# Reshaping a minibinder against an RxLR effector protein

A proline, with its rigid nonpolar ring, sits in a helix at the site studied here. The target is an RxLR effector protein from the Brucella/Ochrobactrum group, or possibly one domain of it, and the binder has 89 residues.

Target: MRSTIMAAIMLAVTGTATAAEKPIDTYSARLSERDHYSSSGQRLTKVAGIVRQDRANVHQFGKVDAEDEKDKFFSSKDNRAKLENMLVNLRISPIDQATIINATPLIFVEVYPTYVIITLK

Starting binder: MTKKEKLEKFYKKLAKDYDYEIEESKEGVLVLAFHIENEEELEEIFKKLGIEKIENGNLYFSKGASKEIHENFSSAFVDNGNLYLGSLI

Every structure and outcome here comes from computer prediction, not from an experiment. Each mutant makes its swaps in the running best, which at first is the starting binder.

## 1. Y11F and E27Q

Y11 lies in the binder's first helix and E27 in a loop; the starting design cannot be placed reliably, so their contacts are unknown. The swaps bring a large predicted gain and are kept. Q27 rests on target T99 and hydrogen-bonds to the K121 backbone, while F11 makes no lasting contact. An amide can donate hydrogen bonds where a carboxylate cannot, which may help, but neither swap is tested alone.

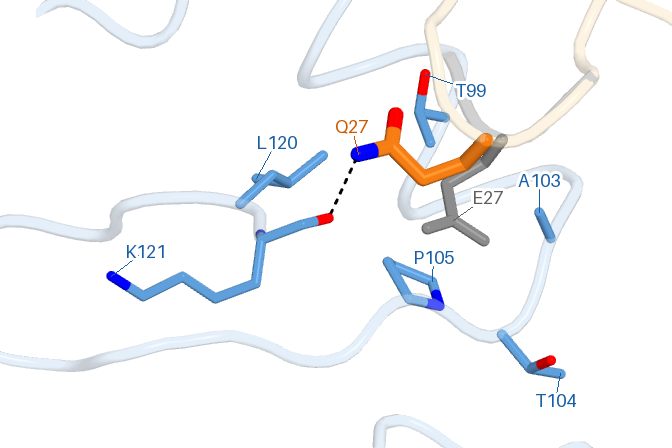
E27Q near target T99 and K121, with the old side chain gray, the new one orange and target residues blue. Here and below, any dashes link polar atoms that lie close in one sampled model; the description keeps to bonds found in a majority of the models.

## 2. E24K, F77Y and Y84P

Binder F77 lies against target P94, Q97, A98 and I101, Y84 meets P94, and E24 has no regular partner. Predicted affinity decreases sharply, and the mutant is dropped. No reliable complex emerges. The added hydroxyl may fit poorly against the helix, and proline may disrupt the binder's sixth strand.

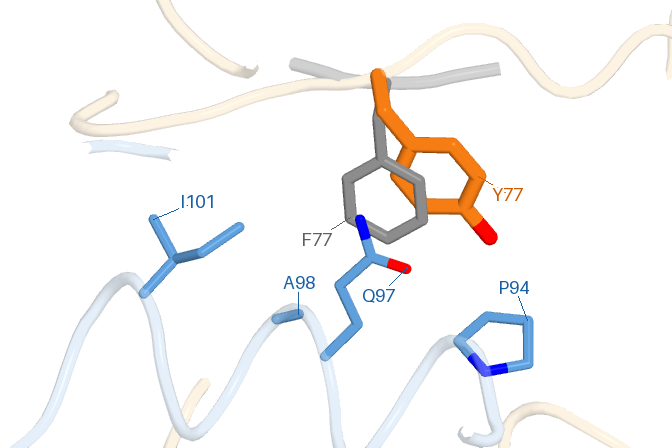
F77Y overlaid on the earlier pose, beside target P94, Q97, A98 and I101.

## 3. E23D, D79E and S87E

Binder E23 leans on target I95, while D79 grazes P94 and S87 grazes N102. The result is a large predicted loss, leaving the binder's position uncertain. Shortening residue 23 may weaken its packing, and the new glutamates bring charge toward uncharged helix residues.

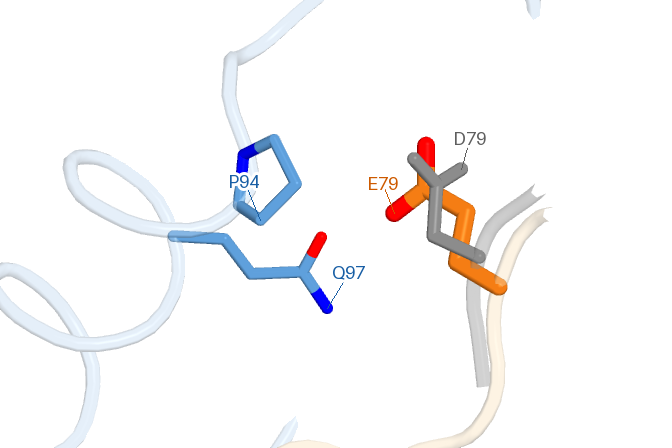
D79E beside target P94 and Q97.

## 4. S25L and F77H

Binder S25 hydrogen-bonds to target T99, and F77 covers the helix from P94 to I101. Predicted binding is greatly reduced, and the new contacts cannot be assigned. Leucine lacks serine's hydroxyl and histidine is more polar than phenylalanine, so either could be responsible.

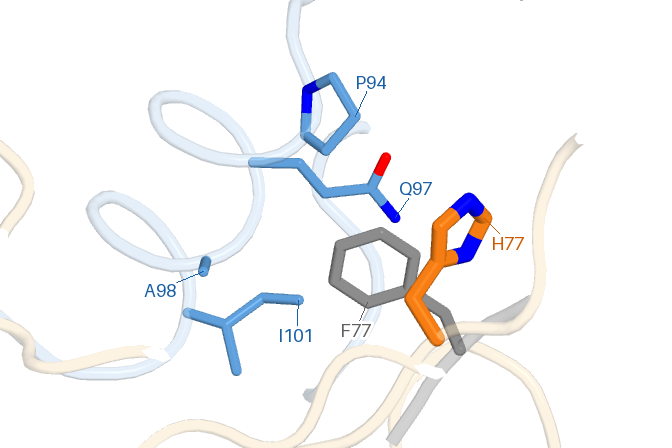
F77H superimposed on the earlier pose, with target P94, Q97, A98 and I101.

## 5. E23W, Y84I and G86R

Binder E23 contacts target I95, Y84 contacts P94, and G86 just reaches N102. This combination is predicted to destabilize the complex severely, and no clear docking survives. Tryptophan and arginine may crowd the interface, while isoleucine takes an aromatic ring away from target P94.

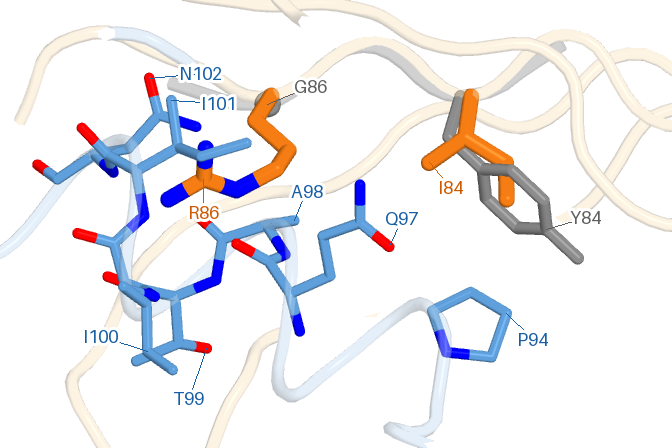
G86R and Y84I laid onto the earlier pose, along the target helix from P94 to N102.

## 6. N56D and S75T

Binder N56 brushes target T45 and K46, and S75 sits against T45. Predicted binding is improved, making this mutant the running best. D56 forms a backbone hydrogen bond with target T45, and T75 meets I101 and hydrogen-bonds to N102, although binder L88 leaves target A103. Threonine's methyl and hydroxyl plausibly suit these nonpolar and polar neighbours, though D56 may also contribute.

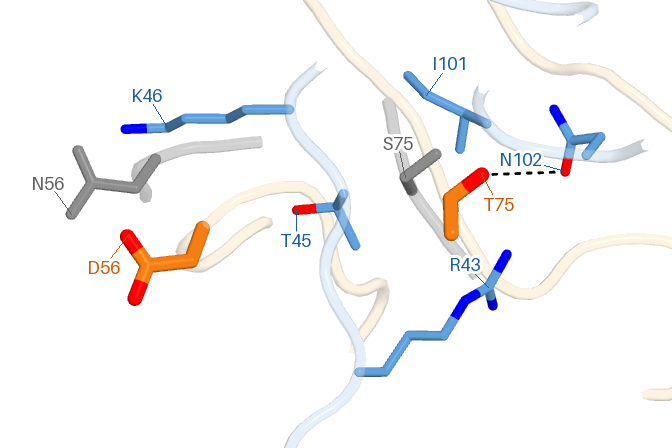
S75T and N56D with target T45, K46, I101 and N102.

## 7. N58D and K67P

Binder N58 lightly touches target R43 and T45; K67, in the binder's third helix, has no persistent contact. A large predicted loss follows, with no dependable placement. Proline may break that helix, but its effect cannot be separated from that of N58D.

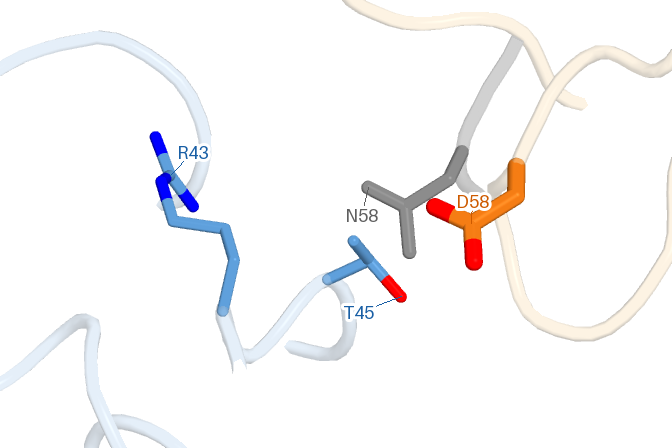
N58D next to target R43 and T45.

## 8. D56N and N58D

Binder D56, with its backbone hydrogen bond to target T45, reverts to asparagine, while N58, skimming R43 and T45, becomes aspartate. Predicted affinity decreases steeply, and the binding arrangement is unresolved. Moving the negative charge may disturb this part of the binder, but the contacts do not explain so large an effect.

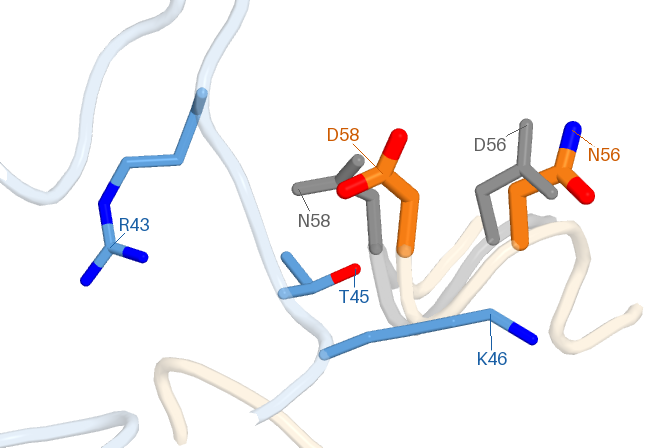
D56N and N58D near target R43, T45 and K46.

## 9. Q27F and V29F

Binder Q27 rests against target T99 and L120, and V29 against T99 and N102. The pair is predicted to destabilize the complex greatly. No trustworthy pose remains, perhaps because two bulky rings cannot fit around target T99.

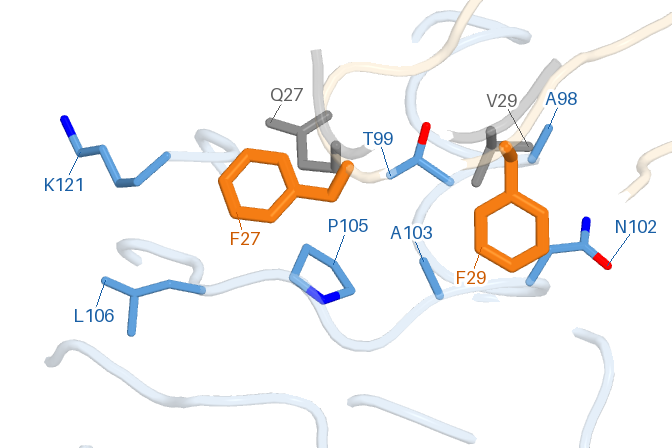
Q27F and V29F overlaid on the earlier pose, near target T99, N102 and P105.

## 10. E23Q and F77I

Binder E23 touches target I95, and F77 spans P94, Q97, A98 and I101. Predicted binding is much reduced, with no settled position for the binder. Branched isoleucine may be unable to replace a flat ring, although the lost charge at position 23 could matter too.

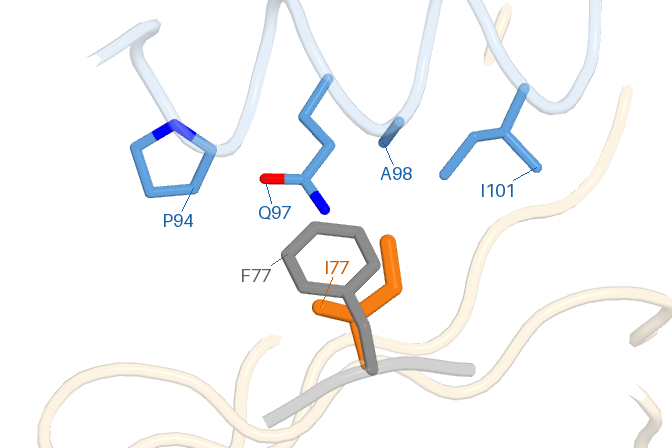
F77I placed on the earlier pose, facing target P94, Q97, A98 and I101.

## 11. Q27K and N38D

Both swaps fall in binder loops, where Q27 meets target T99 and L120 and N38 has no stable partner. The mutant shows a large predicted loss and cannot be placed with confidence. Lysine's charge may suit those uncharged neighbours poorly, or D38 may act indirectly.

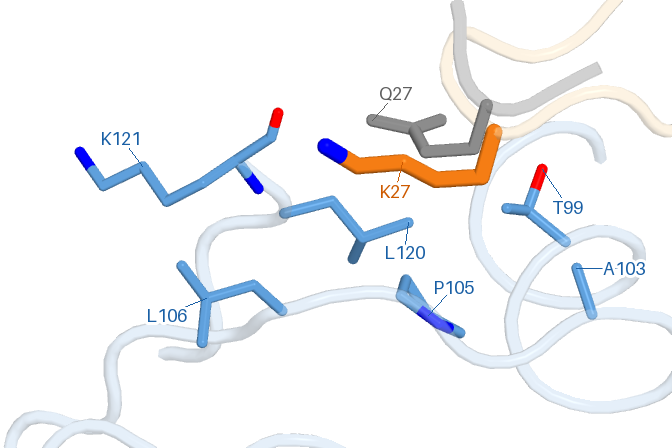
Q27K superimposed on the earlier pose, near target T99, L120 and K121.

## 12. I54S, F73K and D79Y

Binder I54 and F73 make no consistent contact, and D79 only grazes target P94. Predicted affinity increases, and all three swaps are carried forward. Y79 packs against target P94 and Q97, S54 hydrogen-bonds to Q42, and K73 brushes N102. Aromatic rings often pair well with proline, a plausible contribution alongside the new hydrogen bond.

Other contacts adjust. Binder N58 gains target L44, D56 bonds through the backbone to K46, and V29 moves from T99 to A98. Binder Q27 leaves target L120, and S25 loses its packing on T99 but keeps the hydrogen bond.

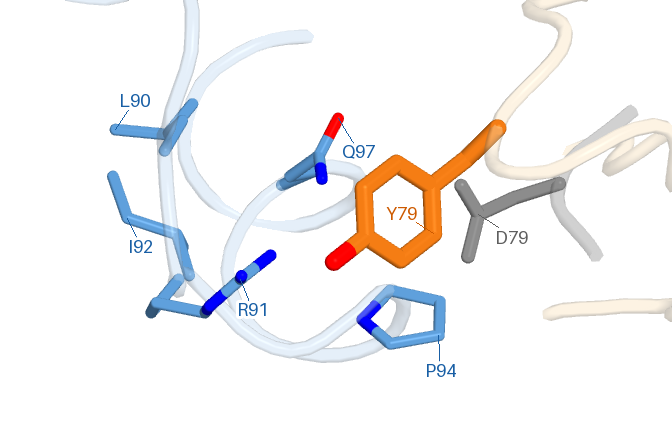
D79Y beside target I92, P94 and Q97.

## 13. V31L, D56N and A76I

Binder V31 nestles against target I95 and A98, D56 has its backbone bond to K46, and A76 skims T45. Predicted binding is reduced, so the running best stands. L31 touches target P94 and I95, while N56 and I76 retain the old contacts. Binder S25 gains target I95 and V29 regains T99, but N58 loses L44. The longer leucine may nudge the sheet out of its better fit.

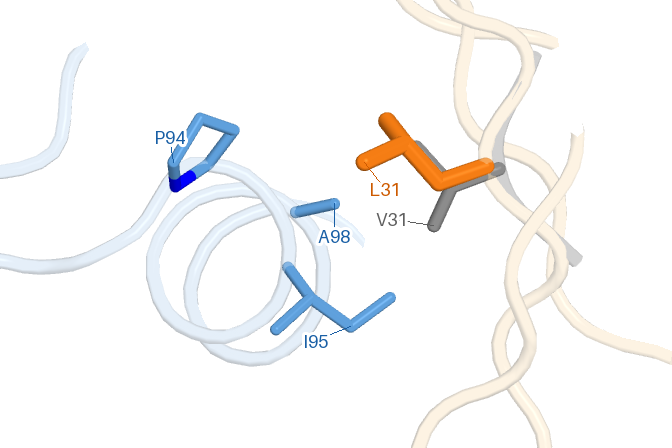
V31L with target P94, I95 and A98.

## 14. S25T and L59M

Binder S25 hydrogen-bonds to target T99, and L59 makes a backbone hydrogen bond to T45. Predicted binding is essentially unchanged, and the swaps are not kept. T25 now packs against target I95, binder Q27 takes over the bond to T99, M59 preserves the backbone bond, and Y79 loses target Q97. These exchanges seem to cancel.

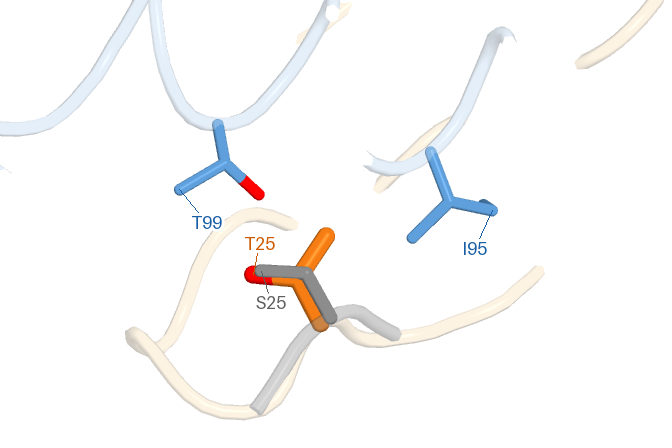
S25T near target I95 and T99.

## 15. V29Q and Y79M

Binder V29 contacts target A98 and N102, and Y79 contacts P94 and Q97. The predicted loss is large. M79 keeps the same partners, but Q29 moves to target A103 and the binder shifts. Binder K73 forms a salt bridge with target E33, T75 meets R43 and L88 meets H36, while binder S25 and Q27 lose their T99 interactions and F77 leaves P94. The new contacts apparently fail to replace that hold on the helix.

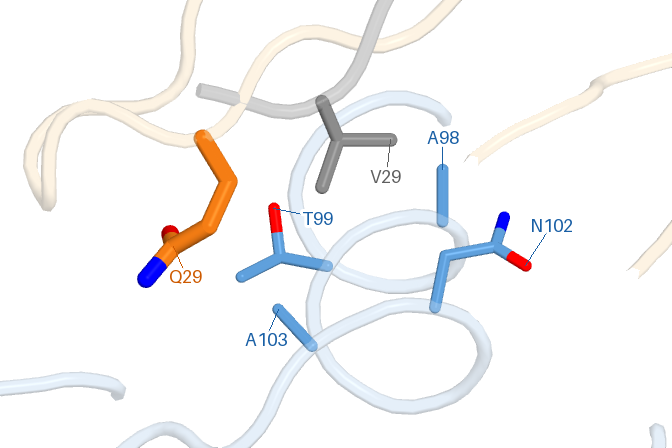
V29Q among target A98, T99, N102 and A103.

## 16. D56K and G86L

Binder D56 bonds through the backbone to target K46, and G86 lies at the edge of N102. Predicted affinity decreases greatly, and no credible complex is found. Lysine may be repelled by target R43 and K46, and leucine may need more room than glycine leaves.

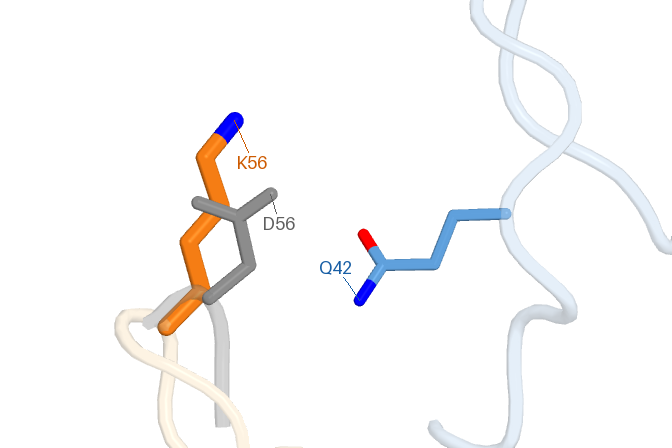
D56K laid onto the earlier pose, near target Q42.

## 17. N58D and G86A

Binder N58 now rests on target L44 and hydrogen-bonds to the T45 backbone, while G86 brushes N102. Predicted binding stays about level, and the running best is retained. D58 keeps those contacts and adds a bond to the target K46 backbone; A86 makes a backbone hydrogen bond to N102. Aspartate is tolerated here, so the losses in mutants 7 and 8 probably depend on the accompanying swaps or the earlier background.

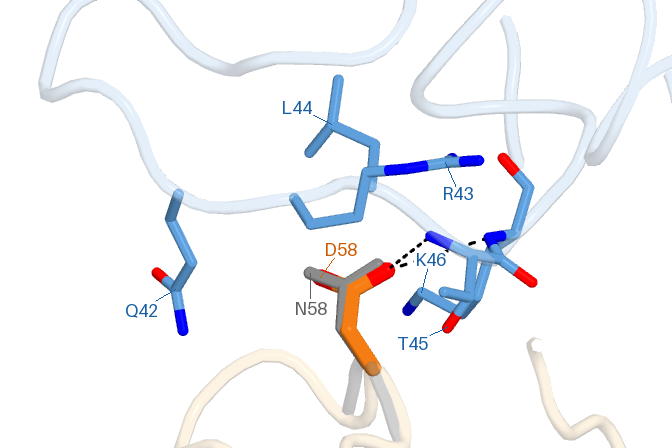
N58D along the target loop from Q42 to K46.

## What the target wants from a binder

The best design overall is mutant 12, which carries Y11F, E27Q, I54S, N56D, F73K, S75T and D79Y. It shows a large predicted gain over the start and a confidently modelled interface.

Final binder: MTKKEKLEKFFKKLAKDYDYEIEESKQGVLVLAFHIENEEELEEIFKKLGIEKSEDGNLYFSKGASKEIHENKSTAFVYNGNLYLGSLI

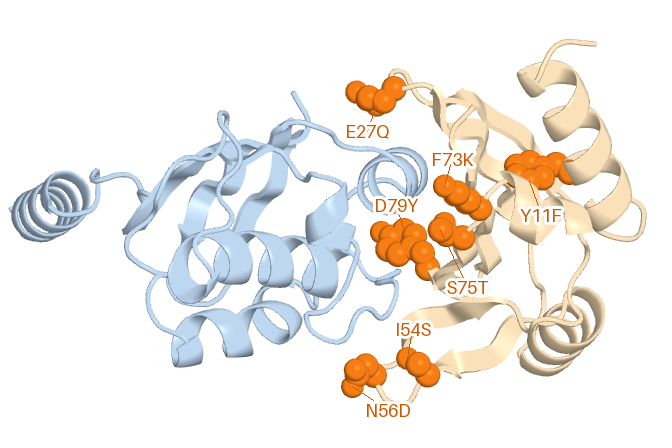
The final complex, with the target pale blue, the binder pale orange and side chains that differ from the start as orange spheres.

The predictions favor aromatic rings around target P94, supplied by binder F77, Y79 and Y84. Along the same helix they favor compact valines at binder positions 29 and 31 against A98, E23 against I95, neutral polar S25 and Q27 at T99, and T75 bridging I101 and N102. The target loop from Q42 to K46 is held largely by hydrogen bonds, from small polar residues at binder positions 54 and 58 and through the backbone at 56 and 59.

The predictions disfavor mutants that replace binder F77 or Y84, put proline into a strand or helix, enlarge positions 29 or 31, place a bulky residue at 86, or bring lysine to 27 or 56. Because every mutant combines swaps, each of these preferences remains an inference.